Scientist: The target is a transposase-like protein, possibly just one domain of it, and the binder is a nanobody, numbered sequentially along its chain.

The target sequence is: MVKEYHTSSSVSILIYHLVWVTKYRNKALDHETRRMLDRKIREILEENSCKAEALTVMPNHVHLEVAMPPWMSVTVLIKKLKGTTARWLFKQKPELREQFYHHHLWSPSYFARTVGNCSEETIKHYVETQWERPYK

The starting nanobody is: QVQLQESGGGLVEAGGSLRLSCLGSGLTSSITGVGWFRQAPGKEREFVASITFRTGNTNYADSVKGRFTISRDNAKNTVYLQMSSLKPEDTAVYYCAGVNRDFELVWGQGTQVTVSS

The predicted pose of the binder on its target:
């Protein structure tokens, strides 16, 4: 049974679970910073014809459930979200920048699956296993 | 109500060009972006190109990059798909789709493009 051809039989709006973590799962996102990121993420989504169905910014990761037009690439969207928020946040809070190795806010990886094709346990597993060794 | 209508299809020789239009009748500012899709007989509908109205950002399927160009007339609610270097494999019914503010897809009726060898 093949599940990866989900979009091939009809073209529709898709909802994705997107999860990404801070570099080394650093818990540097305080309450104010998380609120700022929440607002900025929603702004970026609106600019790209996307809609947040649910968004939670945790101290060391982001969980976004996003509705996307069928022509939007999830890879393009997540790269834009991570790149724009990192640059913007470090400009707003330069002191935060110094808390991150080589000034990278986010880990290079991400989790993305369509709604209904993953479990909450799978998402938790991704978050709990995103360990990166310190740069040598 | 927003309704989309495609035009500009037809028969063309391989290597030729066509320009498709997607026009919204009764269209307001409710559409946030347009995608072109195509469907060949017996195959599933596939993505071709898209444009986001707010940013002007475009995207293309790998099979059409460098040959097709999507654009928008800012003064009109019209989106164009300029197709060049056409191949028999491009033969399909071409559909435009818009996303409205309620996150619903709005489709046109389709226009046939036939590329002869």
């Amino acid at each position: 049974m093949v599940k990866e051809y989900h979009t091939s039989s009809s073209v529709s709006i898709l909802i994705y679970h997107l999860v990404w973590v801070t570099k080394y799962r650093n818990k540097a996102l305080d309450h104010e910073t998380r609120r700022m990121l929440d607002r900025k993420i929603r702004e970026i989504l609106e600019e790209n014809s996307c809609k947040a169905e649910a968004l939670t910014v945790m101290p060391n990761h982001v969980h976004l459930e996003v509705a996307m037009p069928p022509w939007m690439s999830v890879t393009v969207l997540i790269k834009k979200l991570k790149g724009t928020t990192a640059r913007w946040l470090f400009k707003q809070k330069p002191e935060l920048r110094e808390q991150f190795y080589h000034h990278h806010l986010w880990s290079p990886s991400y989790f993305a699956r369509t709604v209904g094709n993953c479990s909450e346990e799978t998402i938790k597993h991704y978050v709990e296993t995103q360990w990166e060794r310190p740069y040598k | 109500q927003v309704q989309l209508q495609e035009s500009g299809g037809g028969l063309v020789e391989a290597g030729g060009s066509l320009r498709l239009s997607c026009l919204g009748s009764g269209l307001t500012s409710s559409i946030t972006g347009v995608g072109w899709f195509r469907q060949a007989p017996g195959k599933e509908r596939e993505f071709v190109a898209s444009i986001t109205f707010r940013t002007g950002n475009t995207n293309y399927a790998d099979s059409v990059k460098g040959r097709f160009t999507i654009s928008r007339d800012n003064a009109k609610n019209t989106v164009y798909l300029q197709m060049s270097s056409l191949k028999p494999e491009d033969t399909a019914v071409y559909y435009c789709a818009g996303v409205n503010r309620d996150f619903e897809l709005v489709w046109g009726q389709g226009t046939q493009v036939t590329v002869s060898s």

Where does it sit?

Colleague: Across the target's loop around Val11 to Ile13, the stretch from helical Glu46 to strand residue Lys51, and Ala67 to Trp71. These structures and all the binding effects are computed, not measured, and may be mistaken. Each round mutates the nanobody and is compared with the incumbent, the best design so far.

Scientist: Is predicted binding lower or higher after Gly33Leu, Gly35Ser and Phe103Leu?

Colleague: Much lower. Both CDR1 glycines graze target Trp71, while Phe103 in CDR3 nestles against target Ile13, Ser49 to Lys51, Ala67 and Met68. The variant has no reliable placement, so its new contacts are unknown. Leucine may fill that patch poorly.

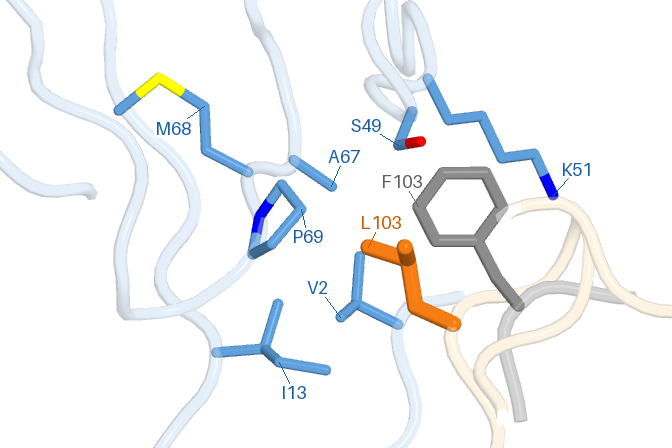
Phe103Leu near target Ile13, Lys51 and Met68, with the old side chain gray, the new one orange and target residues blue. Here and below, any dashes link polar atoms that lie close in one sampled model; the text follows the consensus of the predictions, so the two can differ.

Scientist: Do Gly35Arg and Gly98Asp favour binding or disfavour it?

Colleague: They strongly disfavour it in the prediction. Both glycines lie at the edge of target Trp71, and the variant finds no dependable pose. Charges may be unwelcome beside that ring.

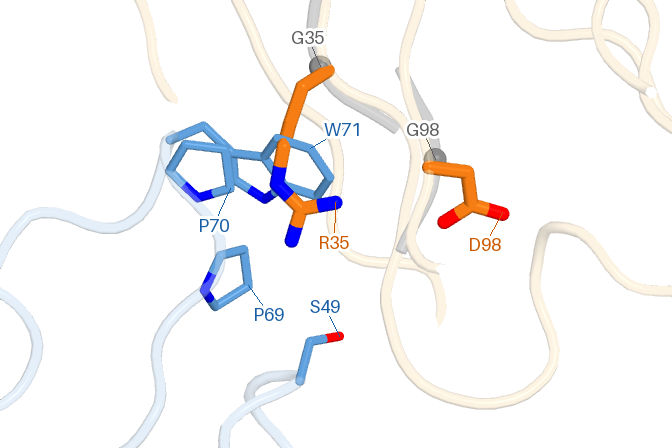
Gly35Arg and Gly98Asp, laid onto the earlier pose, near target Pro70 and Trp71.

Scientist: True or false: Thr32Phe, Val99Tyr and Phe103Gly would boost affinity.

Colleague: False; predicted affinity drops sharply, with no credible complex. Thr32 hydrogen-bonds to target Ser49, and Val99 rests on target Pro69 and Trp71. Phenylalanine lacks threonine's hydroxyl, tyrosine adds bulk, and glycine strips away Phe103's packing surface. Any could matter.

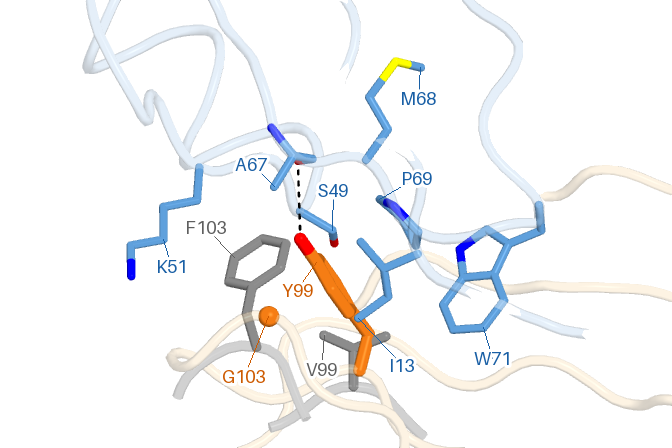
Val99Tyr and Phe103Gly near target Ile13, Pro69 and Trp71.

Scientist: Is binding preserved, improved or reduced following Thr52Gln, Arg54Asn and Ala97Phe?

Colleague: Greatly reduced, as modelled. In CDR2, Thr52 leans on target Asn48 and Arg54 forms a salt bridge with target Glu46; Ala97 skims target Trp71. The new pose is uncertain, though larger side chains at 52 and 97 could crowd the interface.

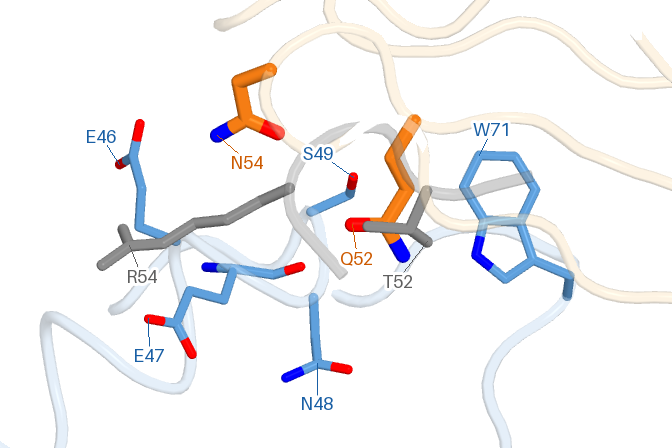
Thr52Gln and Arg54Asn near target Glu46, Glu47 and Asn48.

Scientist: Are Val99Leu and Leu105Ser harmful or helpful to the complex?

Colleague: Predicted to be very harmful. Leu105 in CDR3 covers target Val11, Ser12, Ile13 and Pro70, a mostly nonpolar surface that serine probably cannot cover. Leucine at 99 also needs more room beside target Trp71. No convincing pose emerges.

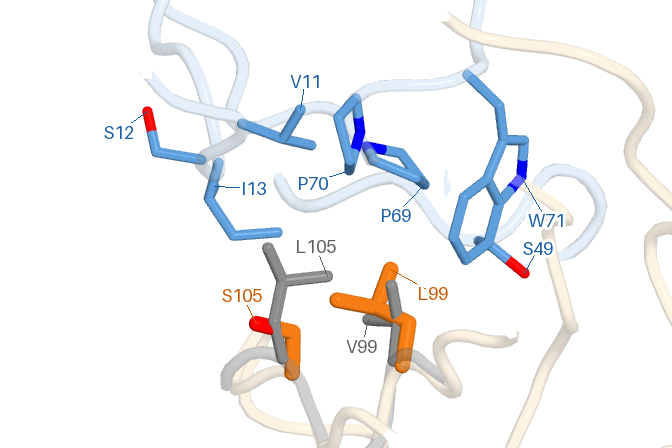
Leu105Ser and Val99Leu, laid onto the earlier pose, near target Ile13, Pro70 and Trp71.

Scientist: Does binding go up or down with Val34Leu, Ser50Thr and Gly98Asp?

Colleague: Far down, by prediction. Ser50 sits against target Trp71, and the other two brush it. Even modest enlargement might disturb that fit, but Gly98Asp recurs here, and without a settled pose the causes stay tangled.

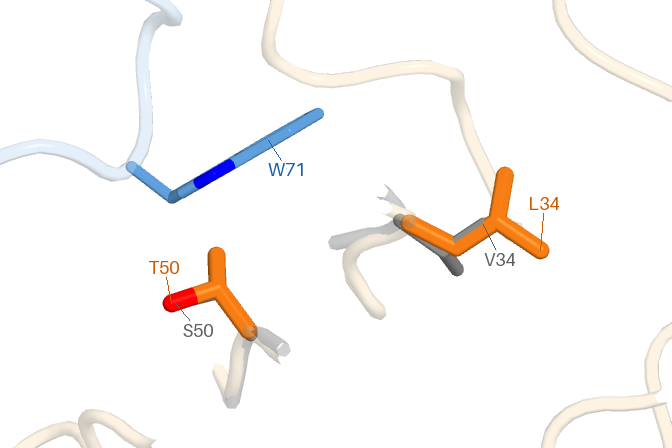
Ser50Thr and Val34Leu, laid onto the earlier pose, near target Trp71.

Scientist: Do Thr32His, Gly35Glu and Thr52Ile work for binding or against it?

Colleague: Heavily against it, the prediction says, leaving no trustworthy pose. The threonines give up their hydroxyls beside target Ser49 and Asn48, and position 35 again gains a side chain near target Trp71, where space may be scarce.

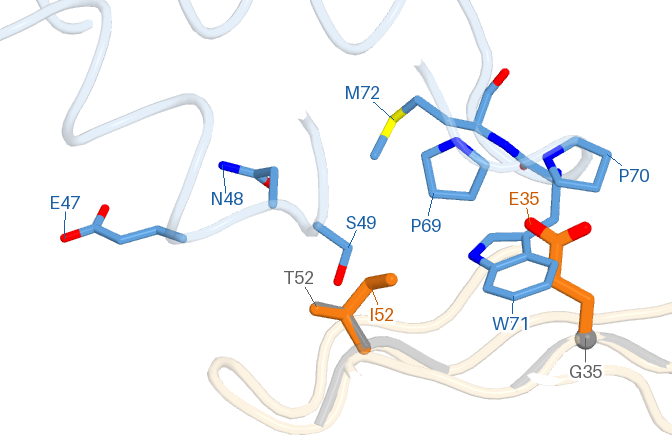
Thr52Ile and Gly35Glu, laid onto the earlier pose, near target Asn48 and Trp71.

Scientist: True or false: Gly35Ile, Thr55Arg and Leu105Gly would raise affinity.

Colleague: False; computed affinity falls steeply, and the placement is unresolved. Thr55 touches target Glu47, so arginine looks plausible there. But any benefit could be swamped by crowding at 35 or by losing Leu105's cover over target Ile13 and Pro70.

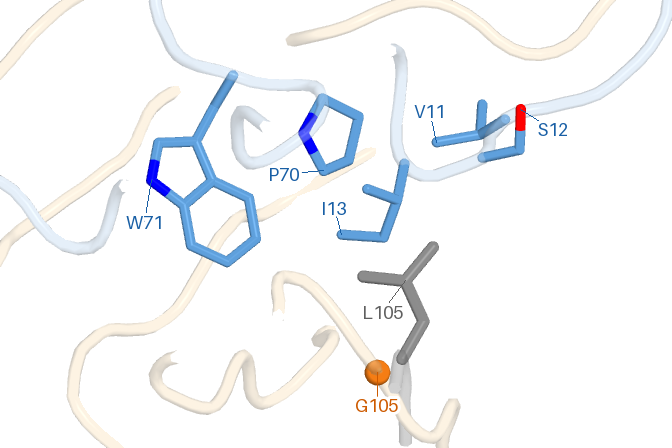
Leu105Gly, laid onto the earlier pose, near target Val11, Ile13 and Pro70.

Scientist: Is binding preserved, improved or reduced with Thr32Tyr and Leu105Trp?

Colleague: Sharply reduced in the prediction, with no clear docking. Large rings replace a small hydrogen-bonding partner for target Ser49 and a leucine fitted against target Ile13 and Pro70. Shape may matter as much as hydrophobicity.

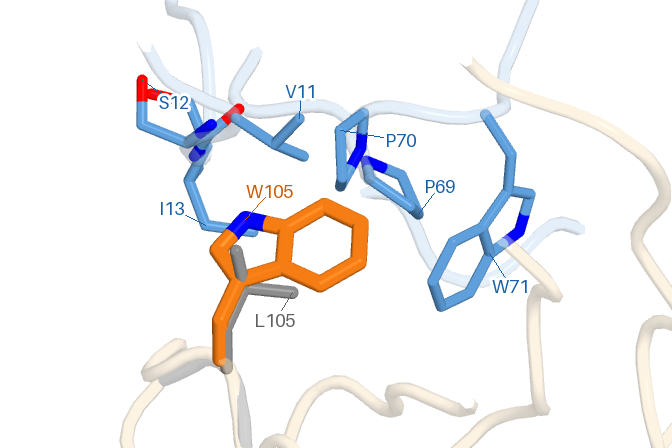
Leu105Trp, laid onto the earlier pose, near target Val11, Ile13 and Pro70.

Scientist: Would Arg54His, Thr55Tyr and Leu105Phe harm or help?

Colleague: They are expected to do considerable harm. Rings replace both residues lying against target Glu47, and also the leucine on target Pro70. They may be too rigid or broad, though no firm pose is available to show it.

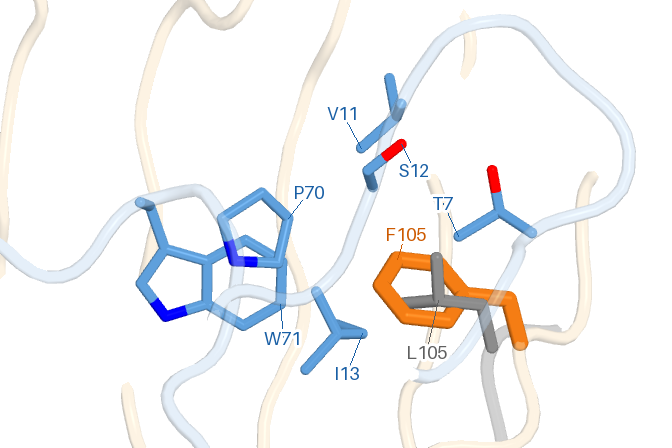
Leu105Phe near target Val11, Ile13 and Pro70.

Scientist: Is binding lower or higher after Thr52Ser, Arg54Ile and Phe103Met?

Colleague: Predicted to be much higher, making this the incumbent. Ser52 trades packing on target Asn48 for a hydrogen bond to the backbone of target Glu47. Ile54 still lies against Glu47 but loses the salt bridge to target Glu46, which the nanobody's Arg101 now takes up. Met103 keeps phenylalanine's partners and adds target Pro69, perhaps because its flexible chain moulds to the patch. Leu105 slips off target Val11. No single mutation can be given the credit.

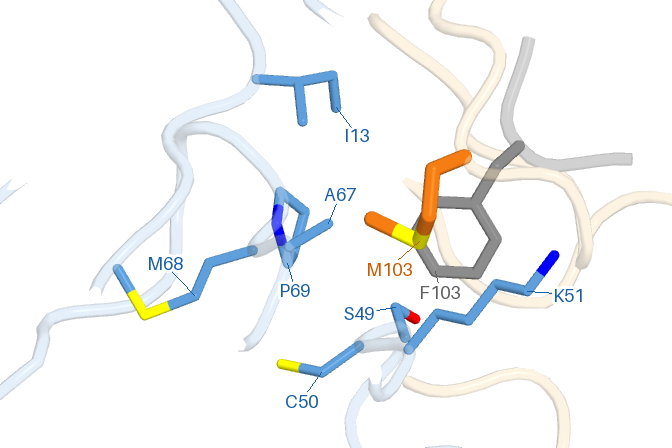
Phe103Met near target Ile13, Lys51, Met68 and Pro69.

Scientist: Do Asp102Thr and Leu105Arg favour binding or disfavour it?

Colleague: They markedly disfavour it, as computed, and no stable placement appears. The incumbent's Asp102 forms a salt bridge with target Lys51, which neutral threonine cannot. Arginine would also put charge against target Ile13 and Pro70.

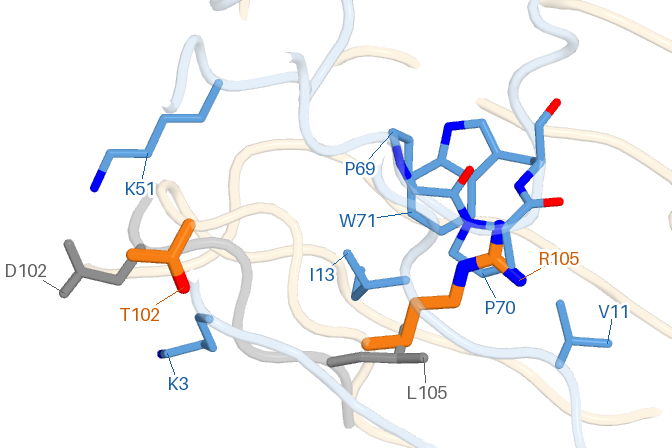
Leu105Arg and Asp102Thr, laid onto the earlier pose, near target Ile13, Lys51 and Pro70.

Scientist: True or false: Asp102Glu and Glu104Asp would boost affinity.

Colleague: False; predicted affinity stays about level, so the incumbent stands. Glu102 keeps the bridge to target Lys51, suggesting that charge matters more than length there. Position 104 has no lasting target contact either way, and Val99 loses touch with target Pro69.

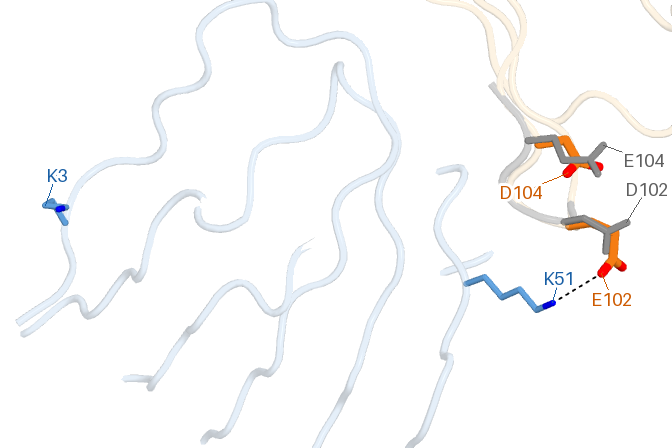
Asp102Glu and Glu104Asp near target Lys3 and Lys51.

Scientist: Is binding preserved, improved or reduced following Phe53Leu and Gly98Asn?

Colleague: Improved, in the prediction, and both carry into the new incumbent. The contacts don't explain why. Neither new residue steadily touches the target, Thr32 loses its side-chain hydrogen bond to target Ser49, and Val99 leaves target Pro69. Position 98 can evidently hold a side chain, so aspartate's trouble there, if any, may be its charge.

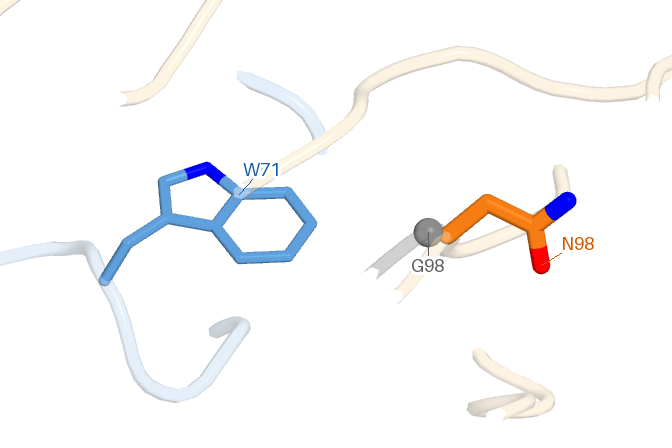
Gly98Asn near target Trp71.

Scientist: Are Ser50Ile and Arg101His harmful or helpful?

Colleague: Very harmful, as modelled, with no reliable complex. Isoleucine may crowd target Trp71, where Ser50 rests. Histidine, shorter than arginine and mostly neutral, is unlikely to maintain the bridge to target Glu46.

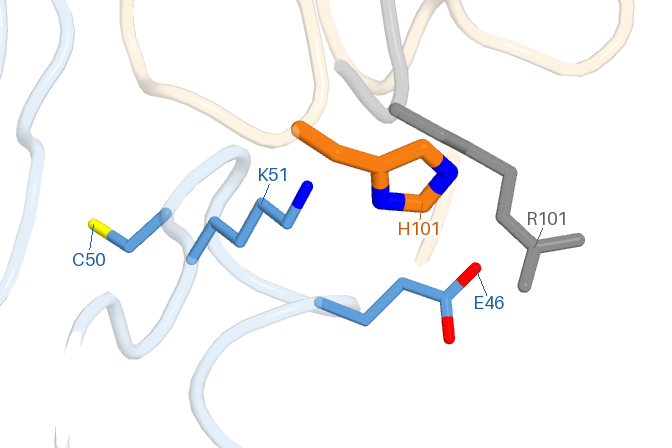
Arg101His, laid onto the earlier pose, near target Glu46 and Lys51.

Scientist: Is binding lower or higher after Ser29Thr, Ser30Arg and Asn57Asp?

Colleague: Neither; it is predicted to be essentially the same, and the incumbent stays. These CDR1 and CDR2 positions make no persistent target contact before or after, which may explain their tolerance. Thr32 regains its side-chain bond to target Ser49, and Ile54 reaches target Glu46, without evident benefit.

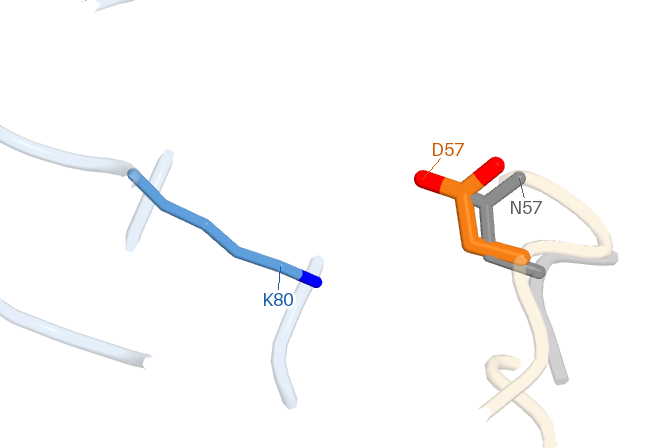
Asn57Asp near target Lys80.

Scientist: Do Ser50Tyr, Ile54Tyr and Leu105Asn favour binding or disfavour it?

Colleague: They strongly disfavour predicted binding, and the pose becomes uncertain. Tyrosines bring bulk against target Trp71 and Glu47, while polar asparagine seems a poor substitute for leucine on target Ile13 and Pro70.

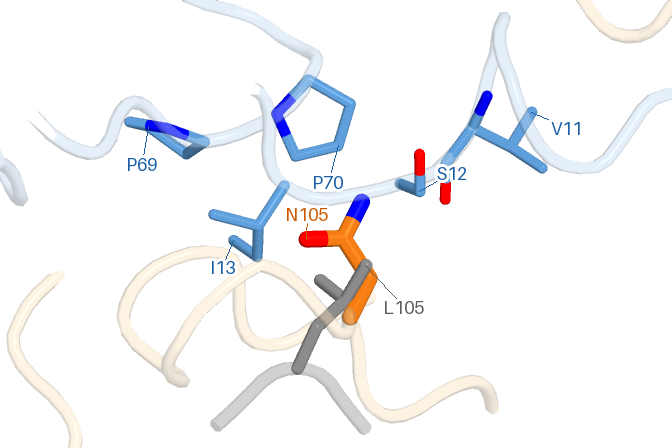
Leu105Asn, laid onto the earlier pose, near target Ser12, Ile13 and Pro70.

Scientist: Which design is best overall?

Colleague: The one carrying Thr52Ser, Phe53Leu, Arg54Ile, Gly98Asn and Phe103Met. It is predicted to bind far better than the start, with a confidently modelled interface.

Its sequence is: QVQLQESGGGLVEAGGSLRLSCLGSGLTSSITGVGWFRQAPGKEREFVASISLITGNTNYADSVKGRFTISRDNAKNTVYLQMSSLKPEDTAVYYCANVNRDMELVWGQGTQVTVSS

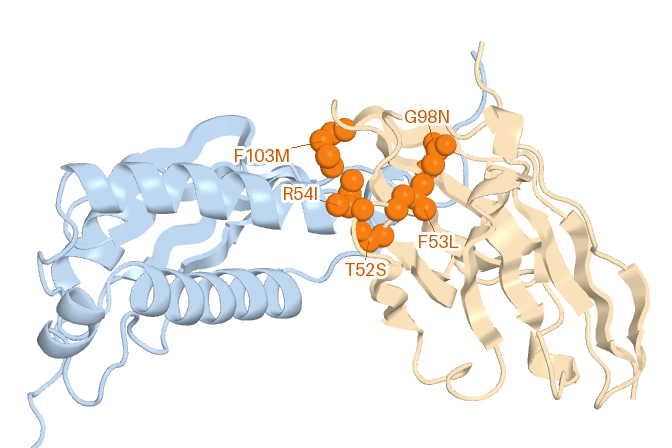
The whole final complex, with the target pale blue, the binder pale orange and side chains that differ from the start as orange spheres.

Scientist: So what does this target want from a binder?

Colleague: The predictions favour close nonpolar packing with polar anchors alongside. Nanobody Phe37, Phe47, Ser50 and Val99 surround target Trp71. Flexible Met103 fills the patch by target Ile13 and Met68, Leu105 covers target Ile13 and Pro70, and framework Arg45 and Trp107 meet target Val11. A positive Arg101 pairs with target Glu46, and an acid at 102 with target Lys51. Small Ser52 bonds to the backbone of target Glu47, with Ile54 and Thr55 packed against that residue, while the backbones of Thr32 and Gly33 hold target Ser49.

The predictions argue against replacing Gly35 or Leu105, enlarging Ser50 or Val99, putting rings at 32 or 54, and removing the charges at 101 and 102. Those mutations always came with others, so each warning is an inference.